# Swapping side chains on a minibinder for phosphoribosylglycinamide formyltransferase

The starting design is an 83-residue minibinder that lays its second helix across strands and loops of its target, phosphoribosylglycinamide formyltransferase. None of these binders has been made or assayed, so every structure and outcome is a prediction.

Target sequence: MALHRLRKTCLALPEAEERTTWDAPTFRIRDKIFAMAPGREGPAVWVKAPRGSQAVLIAAAPERFFAPPYVGPKGWVGIRLNAATDWDEVAALVRRSYRLVAPRRLAALVPEEDVSSGRG

Starting binder: MSDELKRRLAESSARAYREAKADGRTPAEIILFLQHLANDLLEGDDDADIHITLEDGIVRVRIEVGDDSVSFAVTEEGWEYLN

Predicted complex (target, then binder):
Amino acid sequence: MALHRLRKTCLALPEAEERTTWDAPTFRIRDKIFAMAPGREGPAVWVKAPRGSQAVLIAAAPERFFAPPYVGPKGWVGIRLNAATDWDEVAALVRRSYRLVAPRRLAALVPEEDVSSGRG
Amino acid sequence: MSDELKRRLAESSARAYREAKADGRTPAEIILFLQHLANDLLEGDDDADIHITLEDGIVRVRIEVGDDSVSFAVTEEGWEYLN
């Protein structure tokens, strides 16, 4: 199960906590959810994305990305988790969600990406 | 937070809760939806602390912005301020 790796990824972020609701683990910063692992339709994680990003991700890789129910229209994106999962990609998307949800002081501790030294 | 914004937060949350319950949404989905709703009404204020629980059919919301706060409880029947 990918949940163990997801926990390690999410809980590495500053002050992140896990709260298990009746039906799903949630990962929170200052009690606000930045990632949720619903269990009903196979392993996945739901994360917040900036405007427009959901559509780009789904168009580029619909086998990995989907619009979750209810919050998909609000810009959240689902990431399917399996044995082929690129955990560097998941970590980057989780970090991005954390930055969108967390207070500015804490978000500043988590760089959005460090690949800006690559090609422009 | 204005008194009008506090009332809008409570009333919008109560409407959203009833709709989500009627649609069969799970507690985790309801909490996430209400978090998003509050965030939208606060216009994404990064200084806002939002706390939402759902236990025994009662949603409890506390929102803190600086030294100001609002707390309310929501059920399928309505809402009321706490504190």
């Amino acid at each position: 199960m990918a949940l163990h790796r997801l926990r390690k990824t999410c809980l590495a972020l500053p002050e992140a906590e896990e709260r298990t609701t009746w039906d799903a683990p949630t990962f929170r910063i200052r009690d606000k959810i930045f990632a949720m692992a619903p269990g009903r339709e196979g392993p996945a994680v739901w994360v917040k994305a900036p405007r427009g990003s959901q559509a780009v991700l789904i168009a580029a890789a619909p086998e990995r990305f989907f619009a979750p129910p209810y919050v998909g229209p609000k810009g959240w994106v689902g990431i399917r988790l399996n044995a082929a999962t690129d955990w560097d990609e998941v970590a980057a998307l989780v970090r991005r969600s954390y930055r969108l949800v967390a207070p500015r002081r804490l978000a500043a501790l988590v760089p959005e990406e460090d690949v800006s030294s690559g090609r422009g | 937070m204005s008194d009008e914004l506090k009332r809008r937060l409570a009333e919008s949350s109560a409407r959203a809760y009833r709709e989500a319950k009627a649609d069969g949404r799970t507690p985790a989905e309801i909490i996430l939806f209400l978090q998003h709703l509050a965030n939208d009404l606060l216009e994404g204020d990064d200084d806002a602390d939002i706390h939402i629980t759902l236990e025994d059919g009662i949603v409890r919301v506390r929102i803190e912005v600086g030294d100001d706060s609002v707390s309310f409880a929501v059920t399928e029947e309505g809402w009321e301020y706490l504190n």

From helix 2, binder A28, E29 and L32 meet a largely nonpolar target surface that includes I33, M36, W46, V71 and W76. The end of binder helix 1 leans on target Y70, while the binder's first strand runs beside target D31 and K32. Each candidate makes one swap in the template, the best design so far.

## F33Y

Binder F33, in helix 2, rests against target Y70 and K74. With tyrosine here, the candidate ranks higher and becomes the template. The ring stays on Y70 and now meets target V71 in place of K74. Tyrosine probably suits this partly polar site because it keeps the aromatic surface while adding a hydroxyl.

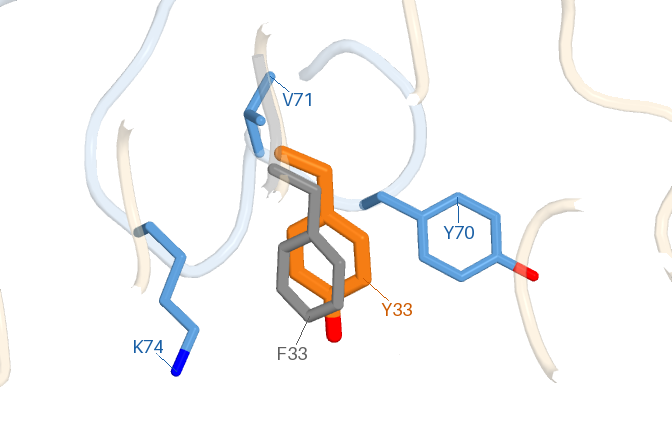
F33Y, with the old side chain in gray, the new one in orange, and target Y70, V71 and K74 in blue. In every panel, a dashed line is a polar contact in that particular model; a bond that most other predictions lack is treated as absent in the text.

## T26Q

Glutamine replaces binder T26, which grazes target R40 from the loop before helix 2. The ranking is about the same, so the template keeps threonine. Q26 only brushes target A24 and P38, and although binder A28 gains contact with target M36, the longer side chain seems to find no firm partner.

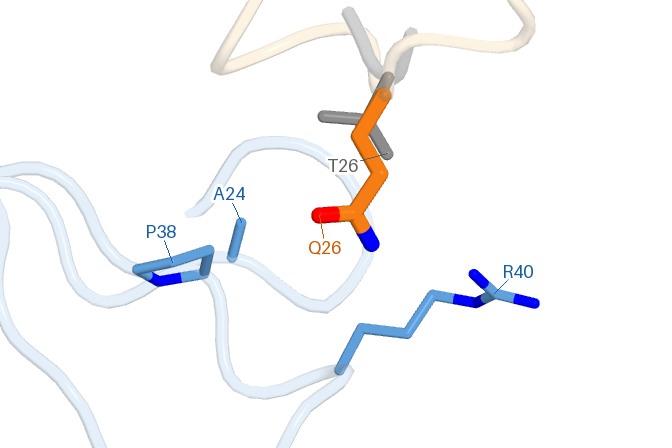
T26Q beside target A24, P38 and R40.

## E29D

Binder E29, lying against target W46 from helix 2, is shortened to aspartate. The modelled interface deteriorates sharply, and the swap is dropped. The binder can no longer be placed reliably. Since the charge is unchanged, glutamate's reach toward the tryptophan may be what matters.

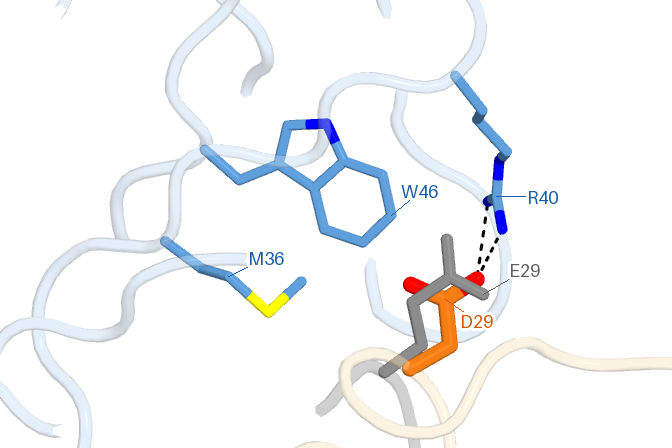
E29D with target M36, R40 and W46.

## A20I

In helix 1, binder A20 only just reaches target Y70. Swapping it for isoleucine comes out ahead in the prediction, and I20 is carried forward. It settles against Y70, and binder A28 gains contact with target M36. The larger aliphatic group likely covers ring surface that a methyl leaves exposed.

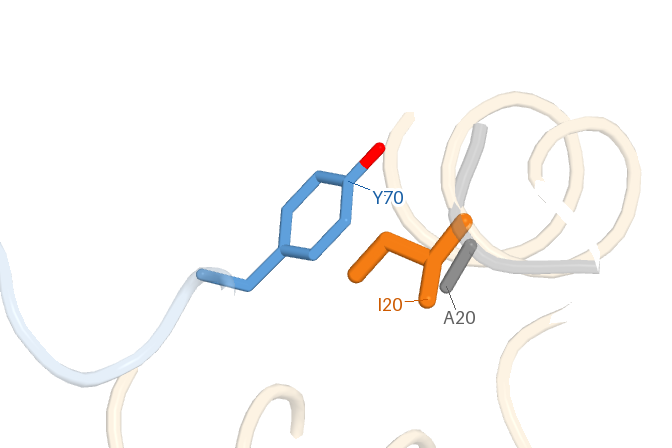
A20I next to target Y70.

## L32V

Valine replaces binder L32, which nestles among target I33, V71 and W76 from helix 2. This candidate underperforms in silico, so leucine stays. V32 keeps I33 and W76 and picks up target M36, but loses V71. Binder I31 also meets target I33, yet the shorter side chain probably fills the site less well, and valine is generally less suited to helices.

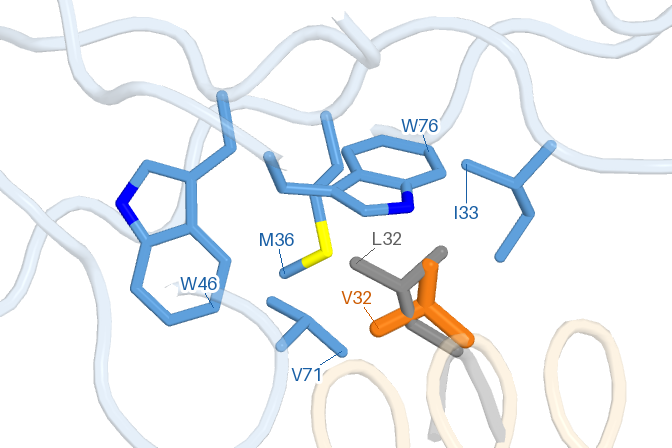
L32V among target I33, M36, W46, V71 and W76.

## D46Y

Binder D46, in the loop before strand 1, touches target R104. Tyrosine in its place ranks about level, leaving the template unchanged. Y46 skims target K32, A102 and P103. The backbone of binder A48 gains a hydrogen bond to K32 while binder A28 loses target M36, so small gains and losses may cancel.

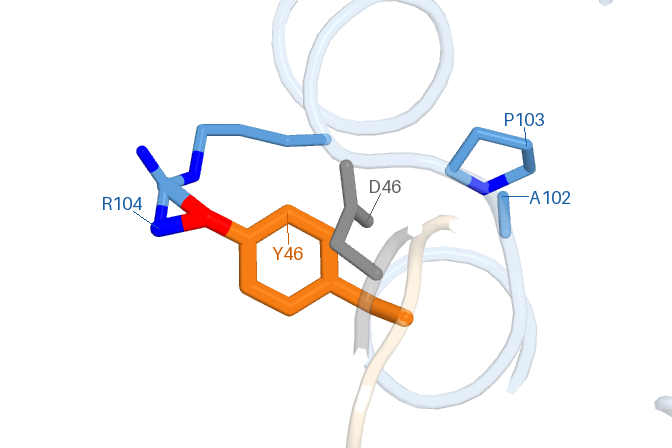
D46Y near target A102, P103 and R104.

## A28E

Binder A28, early in helix 2 and tucked against target T21 and M36, becomes glutamate. The candidate ranks far lower and is set aside. No dependable bound arrangement emerges. A plausible cause is the cost of stripping water from a carboxylate in a sheltered spot beside methionine.

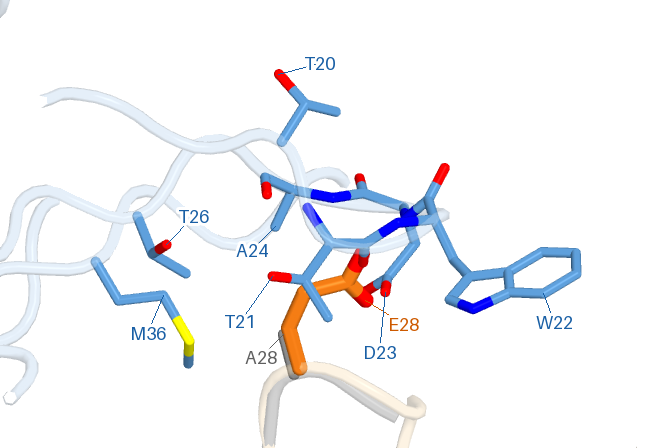
A28E laid onto the template's pose, with nearby target residues including T21, D23 and M36.

## L32S

Serine takes the place of binder L32, the helix 2 contact with target I33, V71 and W76. It falls far behind in the prediction, and leucine is retained. The binder's position on the target becomes uncertain. Together with valine, this suggests that the site needs nonpolar bulk and suffers more as that bulk is removed.

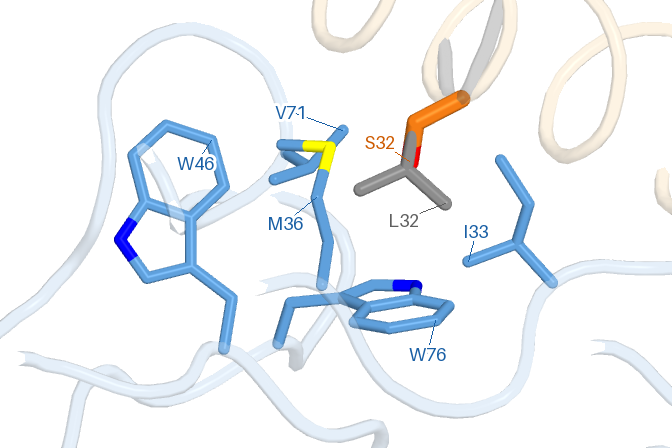
L32S laid onto the template's pose, amid target I33, M36, W46, V71 and W76.

## H36E

Further along helix 2, binder H36 leans on target K74. With glutamate here, the modelled interface improves, giving a new template. E36 still touches K74, forms a salt bridge with target K48, and lies against target W76 with a hydrogen bond to it. Binder D40 also pairs with K74, though binder D46 loses target R104. An acid likely fits because the lysines offer positive charge and the indole offers a hydrogen-bond donor.

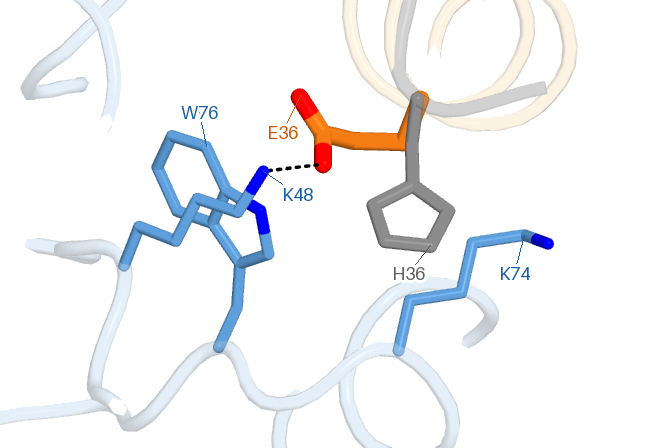
H36E with target K48, K74 and W76.

## I20Y

Binder I20, the helix 1 partner of target Y70, is swapped for tyrosine. The candidate ranks lower, and isoleucine remains. Y20 still meets Y70, but binder D23 loses that ring and binder T26 loses target R40. The broad aromatic group may disturb how its neighbours sit.

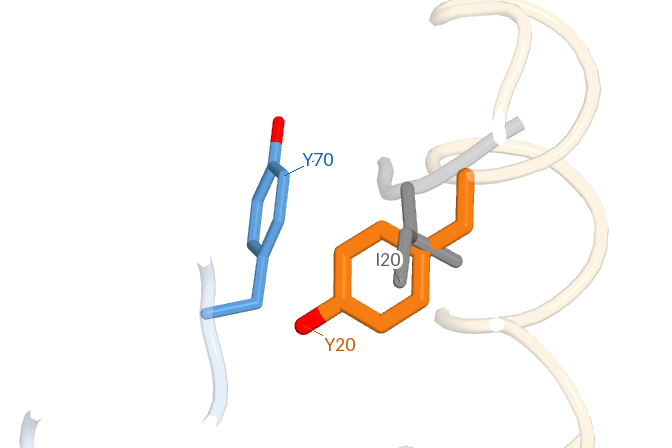
I20Y beside target Y70.

## A28I

Isoleucine replaces binder A28, whose methyl meets target T21 and M36 from helix 2. The prediction is essentially a tie, so alanine stays. I28 touches target T26, M36 and P38, and binder L32 also reaches M36. There appears to be room for a larger uncharged group, although the added contacts bring no clear benefit.

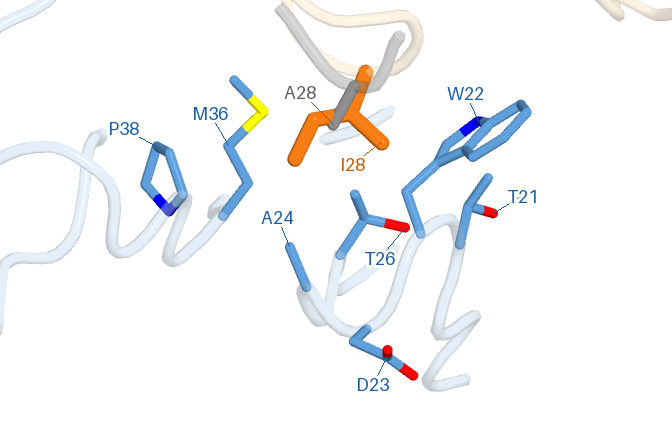
A28I with surrounding target residues, including T21, T26, M36 and P38.

## I20R

Binder I20, resting on target Y70 from helix 1, becomes arginine. This swap underperforms in silico and is not kept. R20 maintains the Y70 contact, while binder T26 parts from target R40. A flexible, charged chain probably covers the ring less snugly than compact isoleucine.

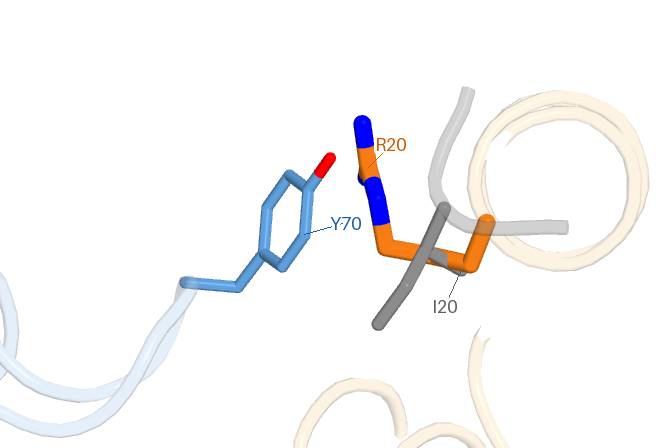
I20R alongside target Y70.

## E29K

Lysine reverses the charge of binder E29, the helix 2 neighbour of target W46. The candidate comes out far behind in the prediction, and glutamate stays. K29 touches target W46 and Y70 and forms a salt bridge with target E41, while the backbone of binder D46 bonds to target K32. However, binder R25, T26 and A28 lose target P69, R40 and M36, respectively. The new charge pair apparently cannot repay the disruption around it.

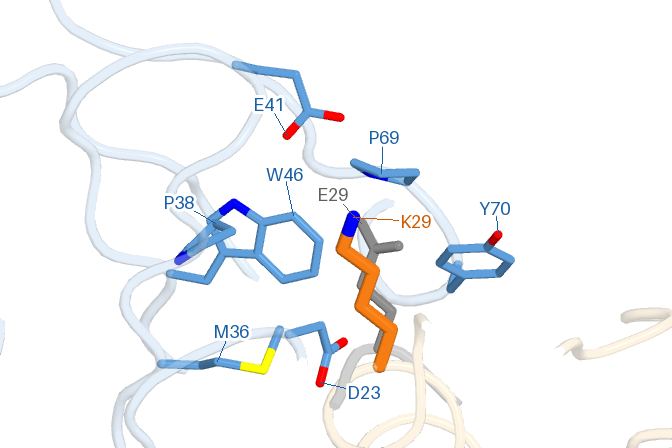
E29K with nearby target residues, including E41, W46 and Y70.

## A48F

Binder A48, in the loop before strand 1, makes glancing contact with target K32. Phenylalanine here leaves the modelled interface about as good as before and is not adopted. F48 lies along K32 and hydrogen-bonds to it through the binder backbone, while binder A28 loses target M36. A backbone bond needs no ring, which may explain why the bulk adds little.

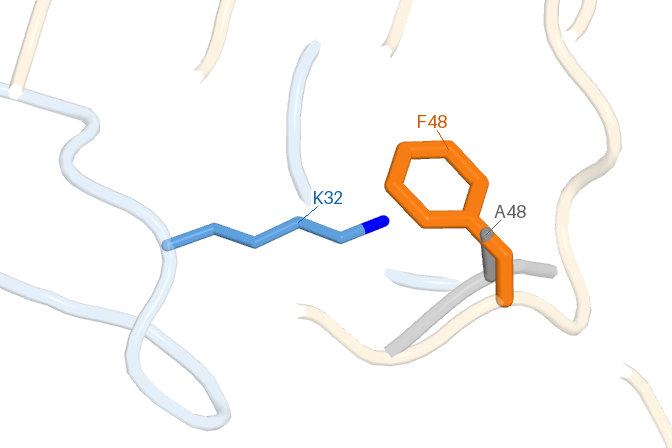
A48F next to target K32.

## D46R

Arginine replaces binder D46, a loop residue with no stable target contact in the current template. The candidate outperforms the template in silico and takes its place. R46 hydrogen-bonds to the backbone of target R99 and lies against target L100 and R104, while its own backbone bonds to target K32. Neighbouring binder D47 now engages R104 through a salt bridge and a hydrogen bond to that residue's backbone. Tyrosine also removed the acid, without benefit on an earlier template, so arginine's reach and donor groups are the likelier explanation.

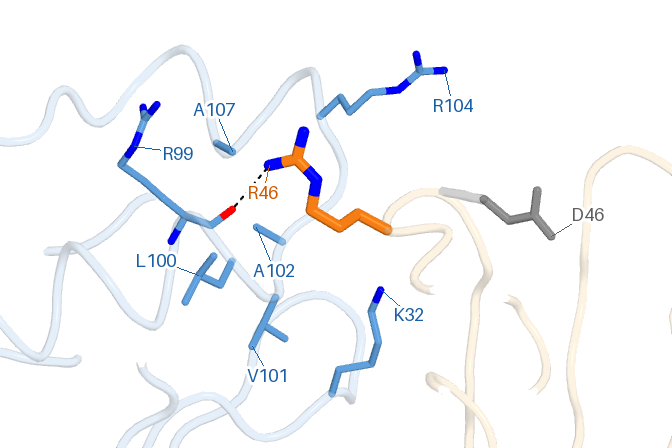
D46R, with the old binder laid onto the new pose, near target residues including K32, R99, L100 and R104.

## E19L

Binder E19, in helix 1, touches target Y70. A swap to leucine ranks neither clearly higher nor lower, and the template stands. L19 makes only faint contact with Y70, suggesting that this position is too peripheral to profit from a nonpolar group.

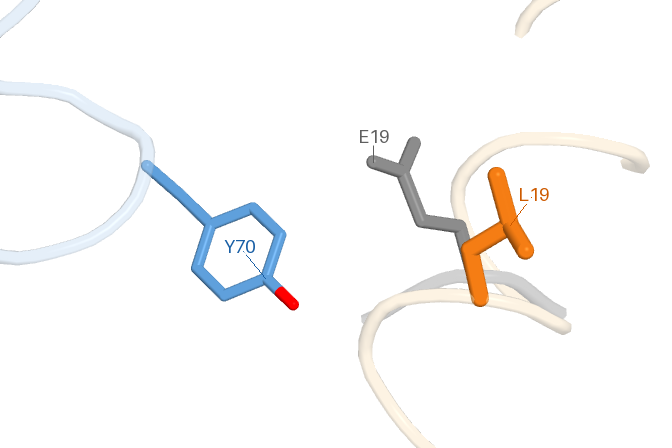
E19L near target Y70.

## A28T

Threonine replaces binder A28 where helix 2 meets target T21 and M36. The two designs perform alike in silico, so alanine is kept. T28 holds M36 and trades T21 for target A24. As with isoleucine, an uncharged replacement seems to be accommodated without adding much.

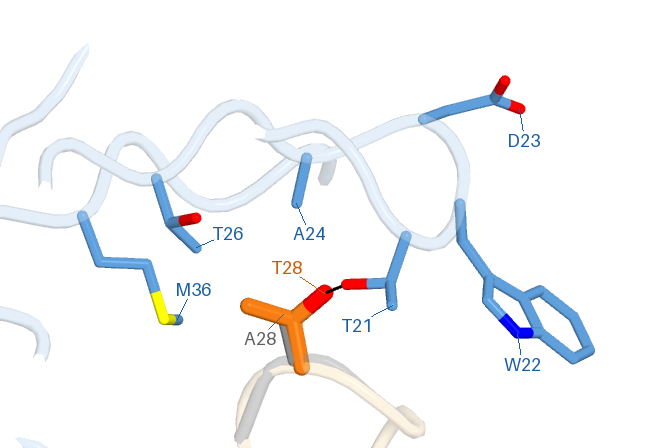
A28T among target residues including T21, A24 and M36.

## T26Y

Binder T26, in the loop before helix 2, now touches and hydrogen-bonds to target D23. Tyrosine here comes out about even in the prediction and is not carried forward. Y26 gives up D23 to lie against target R40, plausibly exchanging one modest interaction for another.

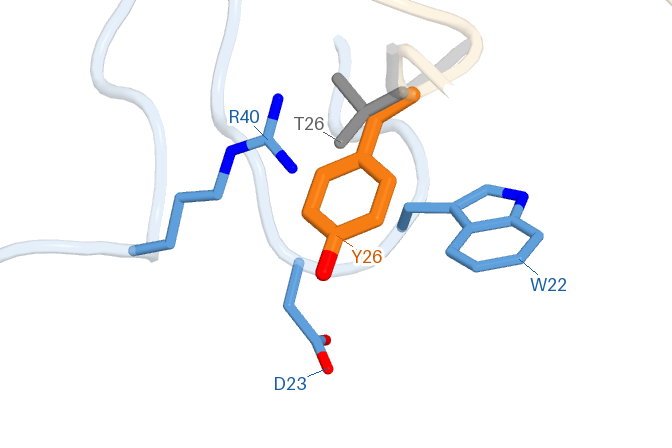
T26Y with target W22, D23 and R40.

## The design with A20I, F33Y, H36E and D46R

The best design overall carries these four swaps. It ranks far higher than the start, and its interface is predicted with confidence.

Final binder: MSDELKRRLAESSARAYREIKADGRTPAEIILYLQELANDLLEGDRDADIHITLEDGIVRVRIEVGDDSVSFAVTEEGWEYLN

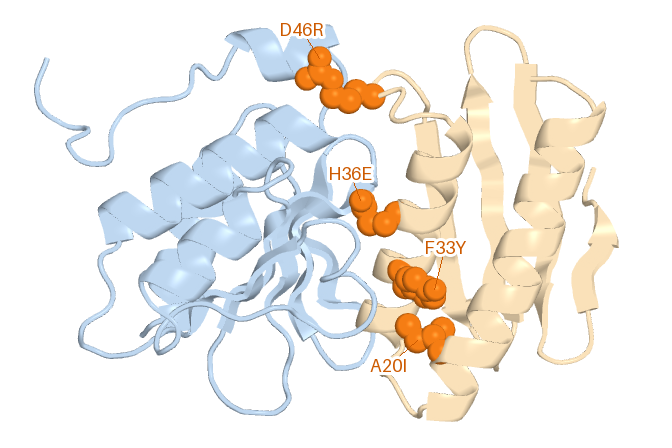
The final complex, with the target in pale blue, the binder in pale orange, and the side chains changed by A20I, F33Y, H36E and D46R as orange spheres.

## What this target wants from a binder

The predictions favor an interface built on binder helix 2. Position 32 needs leucine's nonpolar bulk against target I33, V71 and W76, and position 29 does best with glutamate against target W46. Around target Y70, the preferred binder residues are isoleucine at 20 and tyrosine at 33.

Beyond this core, the predictions favor well-placed charges: binder E36, D40 and D47 pair with target K48, K74 and R104, respectively. Arginine at binder position 46 extends the modelled interface to the backbone of target R99.

The binder changes predicted to hurt are a smaller or polar residue at 32, a shortened or charge-reversed residue at 29, glutamate at 28, and tyrosine or arginine in place of I20. Alanine, threonine and isoleucine serve about equally at 28, and the swaps tried at 19, 26 and 48 offer no clear predicted gain.